Interviewer: The starting design is a 63-residue minibinder: MDRDRDDRDRAREIIEMLEKKLEKLEKQLEKAAKKGHSVSADILKKMIKLMKNLIEIFKEPGI

Its target is the bacterial HTH-type transcriptional regulator AdhR: MNTFYRITDIAQRTGLSAHTLRYYERIGLMDVVARKNGHRVYSDDDVRWLEFVLRLRSTGMSIARMLRYAELRRLGETLESVHGRREMLIEHARHVCEEMAALSGHLSVLNDKIERYTDIESRLNHEKDAQNDHPKLNPTRHS

Here is the predicted structure of the unmutated complex.
Amino acid sequence: MNTFYRITDIAQRTGLSAHTLRYYERIGLMDVVARKNGHRVYSDDDVRWLEFVLRLRSTGMSIARMLRYAELRRLGETLESVHGRREMLIEHARHVCEEMAALSGHLSVLNDKIERYTDIESRLNHEKDAQNDHPKLNPTRHS
Amino acid sequence: MDRDRDDRDRAREIIEMLEKKLEKLEKQLEKAAKKGHSVSADILKKMIKLMKNLIEIFKEPGI
Repeated sequence: MNTFYRITDIAQRTGLSAHTLRYYERIGLMDVVARKNGHRVYSDDDVRWLEFVLRLRSTGMSIARMLRYAELRRLGETLESVHGRREMLIEHARHVCEEMAALSGHLSVLNDKIERYTDIESRLNHEKDAQNDHPKLNPTRHS
Repeated sequence: MDRDRDDRDRAREIIEMLEKKLEKLEKQLEKAAKKGHSVSADILKKMIKLMKNLIEIFKEPGI
């Protein structure tokens, strides 16, 4: 027994606008969606594919690369299609990991700066507390 | 050795590599949270979510 979804159901489920869903069909990211009584009806397979596409997009894959993936998928379960799709995903994973490594480096620099200013703030608060208790004491001298 | 087996082995290796990177990110998040580094923690949470989505891509058969 197959469940059919209307475009408004898909839009609500995915957070995409109906305009975006029609656009995806127009550019070939989605296969031509079936019609019933003049209205688009999406199958469970259409939803599975759309959710996978959204996952690819969420990881930073470009629309152009997703279109190429969709083109390969239309070849079916051939060696060319399966191998090509897998190679695209492996290369995408390498790219994402490279970008994450770069971001981790930026976080290290940021954390170093945060720790430095945290240390400065602690010294200034200690000097303020010491001044309130013992107002004539000299601040701690650096070595 | 046939090509489908080699491709499955490579996918498994990629998943294992990604899961190791995810574990490292989770340890970094725990450390940042303990130190009260809220900006770094927010960024690490996003990286963890991205990594989990990437792992799920490789686990989705036939897509």

How does it sit?

Designer: Every structure and binding effect here is computed, not measured. The binder lays two helices against helices of AdhR. Its second presents Ile43, Met47, Leu50, Leu54, Ile57 and Phe58 to a largely nonpolar surface. Its first adds salt bridges from Arg10 and Lys35 to the target's Glu87 and Glu115. Each variant is made from and compared with the reference, the best design so far.

Interviewer: Would the I63V variant be a stronger or weaker candidate?

Designer: Neither; it is predicted to be equivalent. The shorter terminal side chain loses the target's Trp49 but keeps Phe52 and the backbone hydrogen bonds. The reference stays.

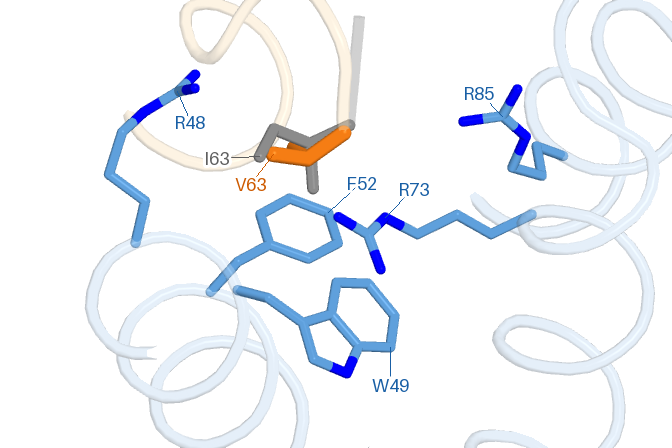
I63V, old side chain gray and new orange, with target Trp49 and Phe52 in blue. Each close-up shows one of several predicted models, with close polar atoms joined by dashes; the description keeps to bonds found in a majority of the models.

Interviewer: What does M47I do to affinity?

Designer: It lowers predicted affinity sharply. Isoleucine still meets the target's Met100 and Leu103, though binder His37 loses target Glu115. Contacts explain little here; perhaps branching fits worse than flexible methionine.

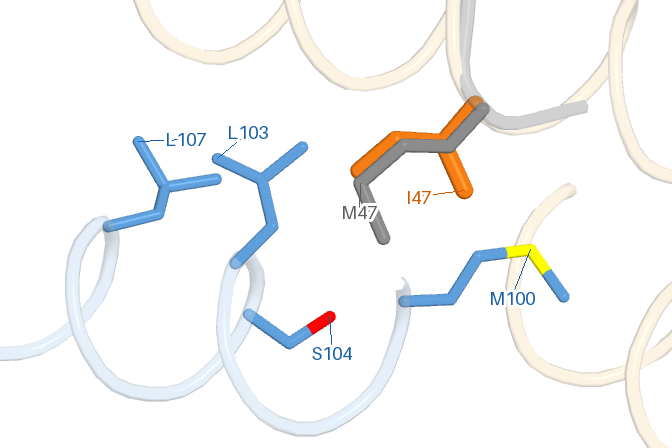
M47I beside target Met100 and Leu103.

Interviewer: Evaluate D7N, L54F, E56V and I57R together.

Designer: Computed affinity falls steeply, and no reliable pose emerges. Binder Leu54 and Ile57 normally nestle against target residues including Val96 and Leu89. Bulk or charge there may be responsible, but no replacement is isolated.

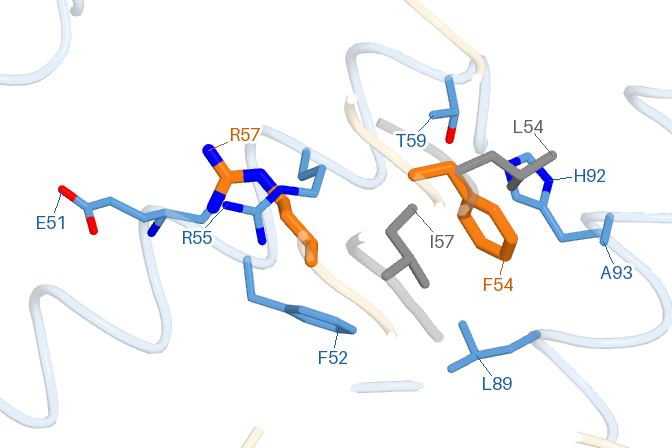
L54F and I57R overlaid on the reference pose, near target Phe52, Leu89 and Ala93.

Interviewer: Is L54R alone stronger or weaker?

Designer: Much weaker, the prediction says, with no dependable placement. Leucine sits against the target's Thr59, Ala93 and Val96, where a long, charged arginine is probably costly to bury.

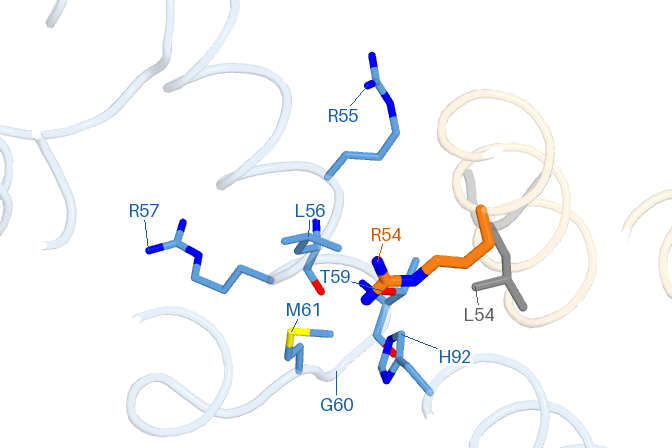
L54R overlaid on the reference pose, near target Arg55 and Thr59.

Interviewer: What do K35F, I43V, M51S and E56I do?

Designer: Nothing meaningful; modelled affinity holds steady. The salt bridge to target Glu115 goes, and binder Ser51 only grazes target Met100. Binder Val43 and Ile56 keep their predecessors' partners, which may explain the tolerance. None is retained.

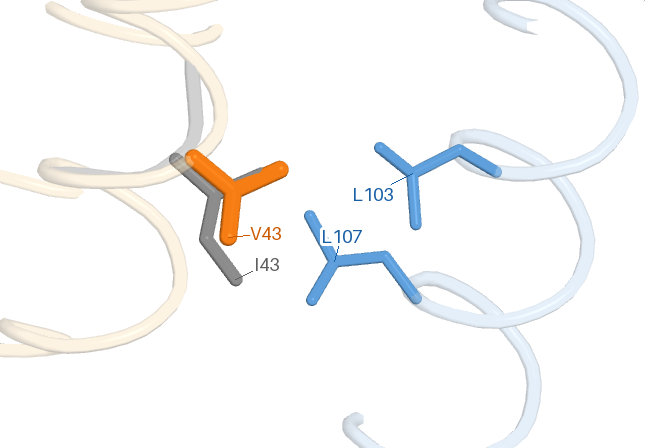
I43V beside target Leu103 and Leu107.

Interviewer: Assess R3Y, K21Y, M47V and N53Y.

Designer: Predicted affinity decreases greatly, leaving the pose uncertain. The binder gives up Asn53, which hydrogen-bonds to target Ser58, and again takes a branched residue at position 47. Either could contribute.

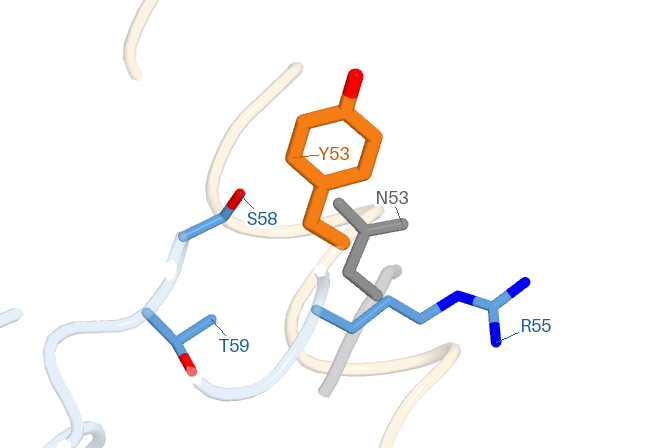
N53Y beside target Arg55, Ser58 and Thr59.

Interviewer: Would D4N, R8P, S40G and I63L make a stronger or weaker candidate?

Designer: Neither, by prediction, so the reference stands. Binder position 40 loses its hydrogen bond to target Asn111, while Leu63 trades the target's Trp49 for Arg48. A new salt bridge from binder Glu60 to target Arg55 may compensate.

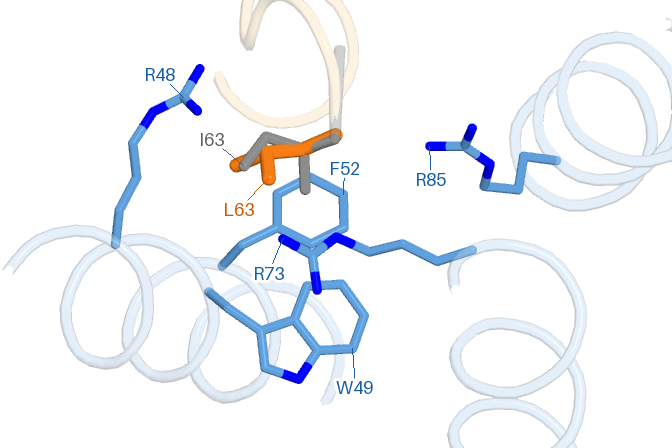
I63L beside target Arg48, Trp49 and Phe52.

Interviewer: What happens to affinity with L44F, L50Y, I57F and G62E?

Designer: It is expected to drop heavily, and the binder finds no convincing position. Its Leu50 and Ile57 already fit around the target's Thr59, so aromatic rings may overcrowd that area.

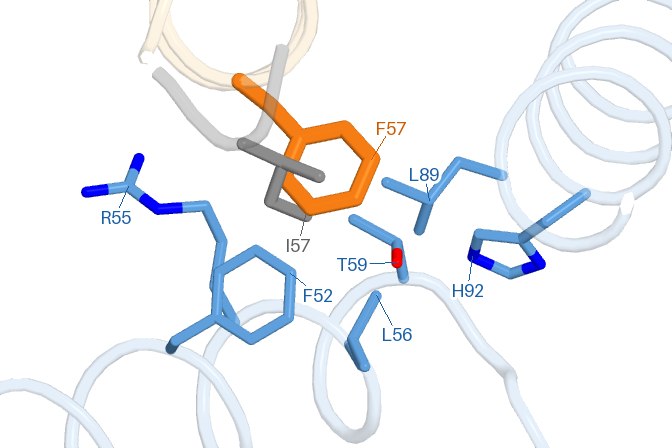
I57F among target Phe52, Leu56, Thr59 and Leu89.

Interviewer: Evaluate R3E, L18F, K21P and L50I.

Designer: Computed affinity decreases substantially. Binder Phe18 gains packing against the target's Ala93 and Cys97, but Pro21 loses target Cys97 and Ile50 loses target Val96. Proline midway along the binder's first helix is a plausible culprit, since it interrupts backbone hydrogen bonding.

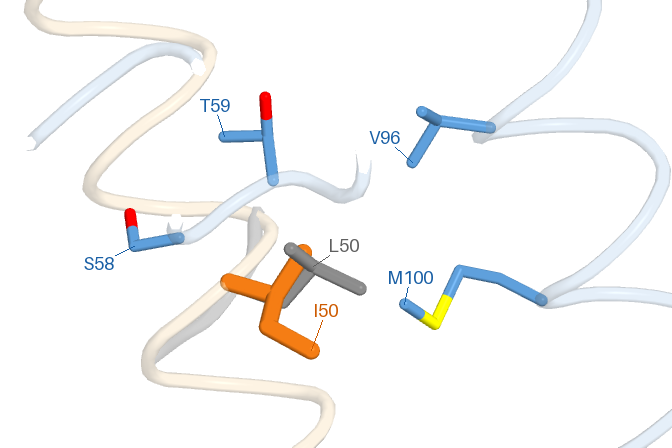
L50I beside target Thr59, Val96 and Met100.

Interviewer: Would E56D be stronger or weaker?

Designer: It seems equivalent in the prediction and is not kept. Aspartate preserves the negative charge and still rests against the target's Arg55.

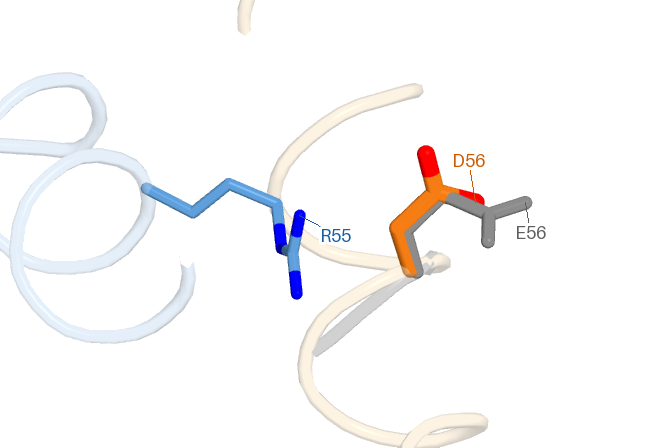
E56D beside target Arg55.

Interviewer: What do D7N, R8F, I43V and L54P do to affinity?

Designer: They lower predicted affinity severely, with no trustworthy pose. I43V is tolerated in an earlier combination, so suspicion falls more on L54P, which could distort the binder's second helix and remove packing against target Ala93 and Val96.

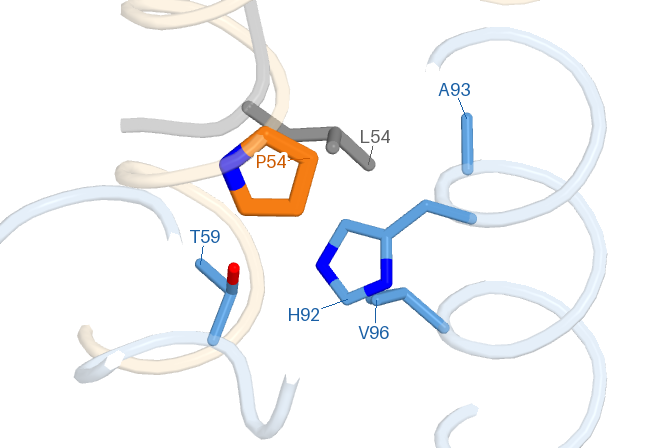
L54P beside target Thr59, Ala93 and Val96.

Interviewer: Assess V39G.

Designer: There is no discernible effect on computed affinity. Neither valine nor glycine holds a lasting contact with the target, so there is probably little to lose. The starting design remains the reference.

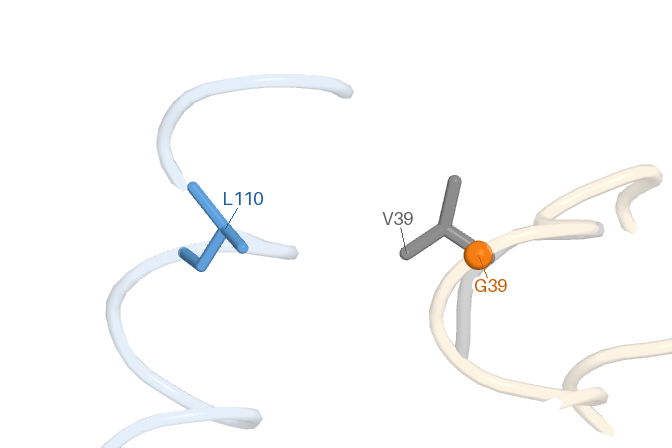
V39G with target Leu110.

Interviewer: Is M17Y a stronger or weaker candidate?

Designer: Neither; predicted binding is about level, and methionine stays. Both side chains merely brush the target's Cys97, so the ring apparently adds no useful packing.

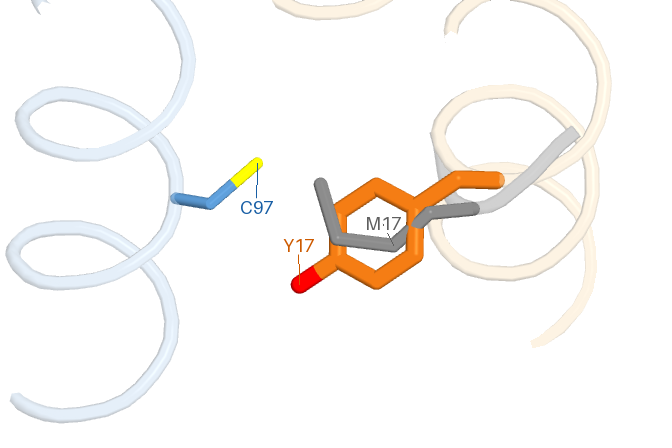
M17Y beside target Cys97.

Interviewer: What does H37F do to affinity?

Designer: It raises predicted affinity, and this variant becomes the reference. In the loop between the binder's helices, histidine leans on target Glu115; phenylalanine lies against target Asn111 and Ile114. Its nonpolar ring probably suits that isoleucine. Binder Gln28 and Glu60 also gain polar contacts, but these arise in unimproved variants too.

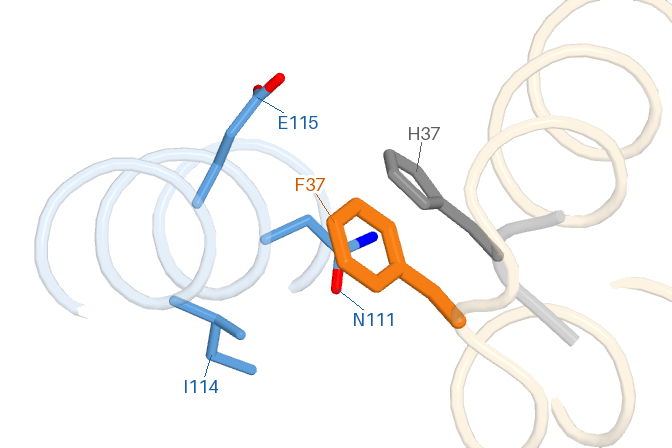
H37F beside target Asn111, Ile114 and Glu115.

Interviewer: Evaluate M17K, L18A, L50I and P61L.

Designer: Modelled affinity increases, and all four join H37F in the reference. Binder Leu61 reaches target Phe52, where proline had no stable contact. Binder Ile50 keeps target Thr59 and Met100, while positions 17 and 18 stay marginal. Elsewhere, binder Asp4 gains a salt bridge to target Arg86. The leucine may help, but credit cannot be assigned. L50I now looks an unlikely sole cause of the earlier drop.

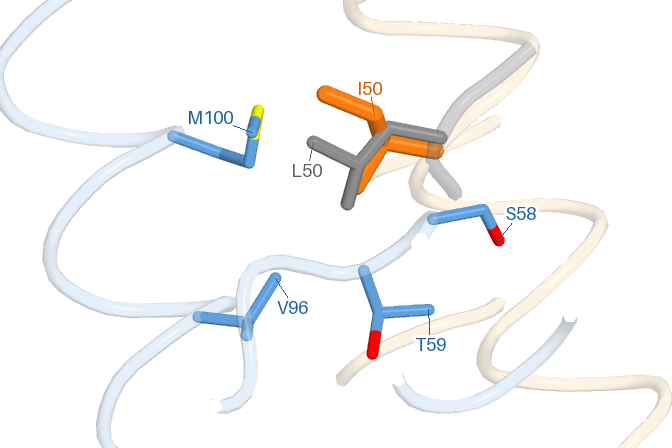
L50I with target Thr59, Val96 and Met100.

Interviewer: Would R8K, I43A, E56I and I57E be stronger or weaker?

Designer: Far weaker in the prediction, without a settled pose. Glutamate would bring charge to the target's Phe52, Leu56 and Leu89, which likely favor isoleucine. Alanine also offers less to target Leu107.

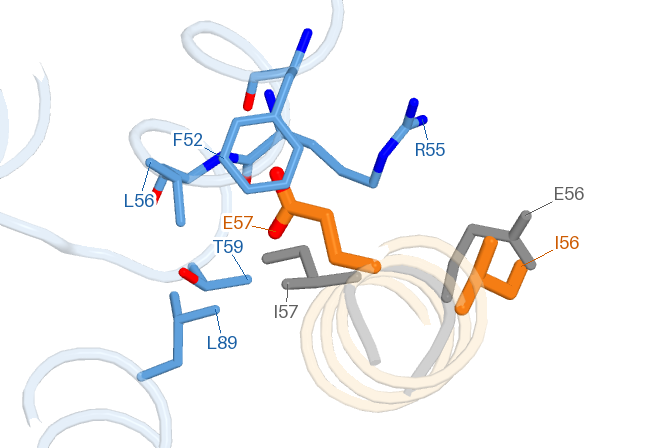
I57E and E56I overlaid on the reference pose, near target Phe52, Arg55 and Leu89.

Interviewer: What do D7E, I14L, L44T and E60R do?

Designer: They lower computed affinity markedly. E60R turns a salt bridge with target Arg55 into a meeting of positive charges, and L44T nearly abandons target Leu107. Both may hurt. Binder Glu7 keeps the hydrogen bond to target His83, while Leu14 trades target Ala93 for Ile90.

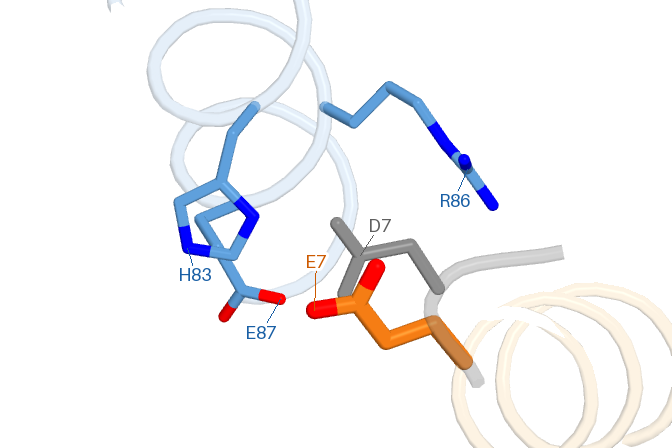
D7E beside target His83, Arg86 and Glu87.

Interviewer: Which design is best overall?

Designer: The one carrying M17K, L18A, H37F, L50I and P61L, predicted to bind far better than the start: MDRDRDDRDRAREIIEKAEKKLEKLEKQLEKAAKKGFSVSADILKKMIKIMKNLIEIFKELGI

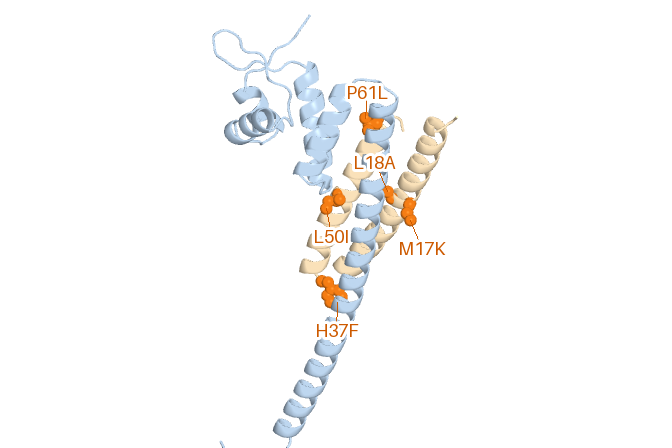
The final complex, target pale blue and binder pale orange, with side chains that differ from the start as orange spheres.

Interviewer: What does this target want from a binder?

Designer: The predictions favor a nonpolar helical face: flexible Met47 against the target's Met100 and Leu103, aliphatic Leu54 against its Ala93 and Val96, and Ile57 against its Phe52, Leu56 and Leu89. Binder Ile50 and Phe58 fill out that face. At its ends, they favor phenylalanine at binder position 37 and possibly leucine at 61. Along its edge, binder Asn53 and Glu60 supply polar partners for target Ser58 and Arg55.

Binder positions 17, 39, 56 and 63 look tolerant. The predictions argue directly against isoleucine at 47 and arginine at 54. Less certainly, because those replacements come in groups, they disfavor charge or aromatic bulk at 57, positive charge at 60, and proline at 21 or 54.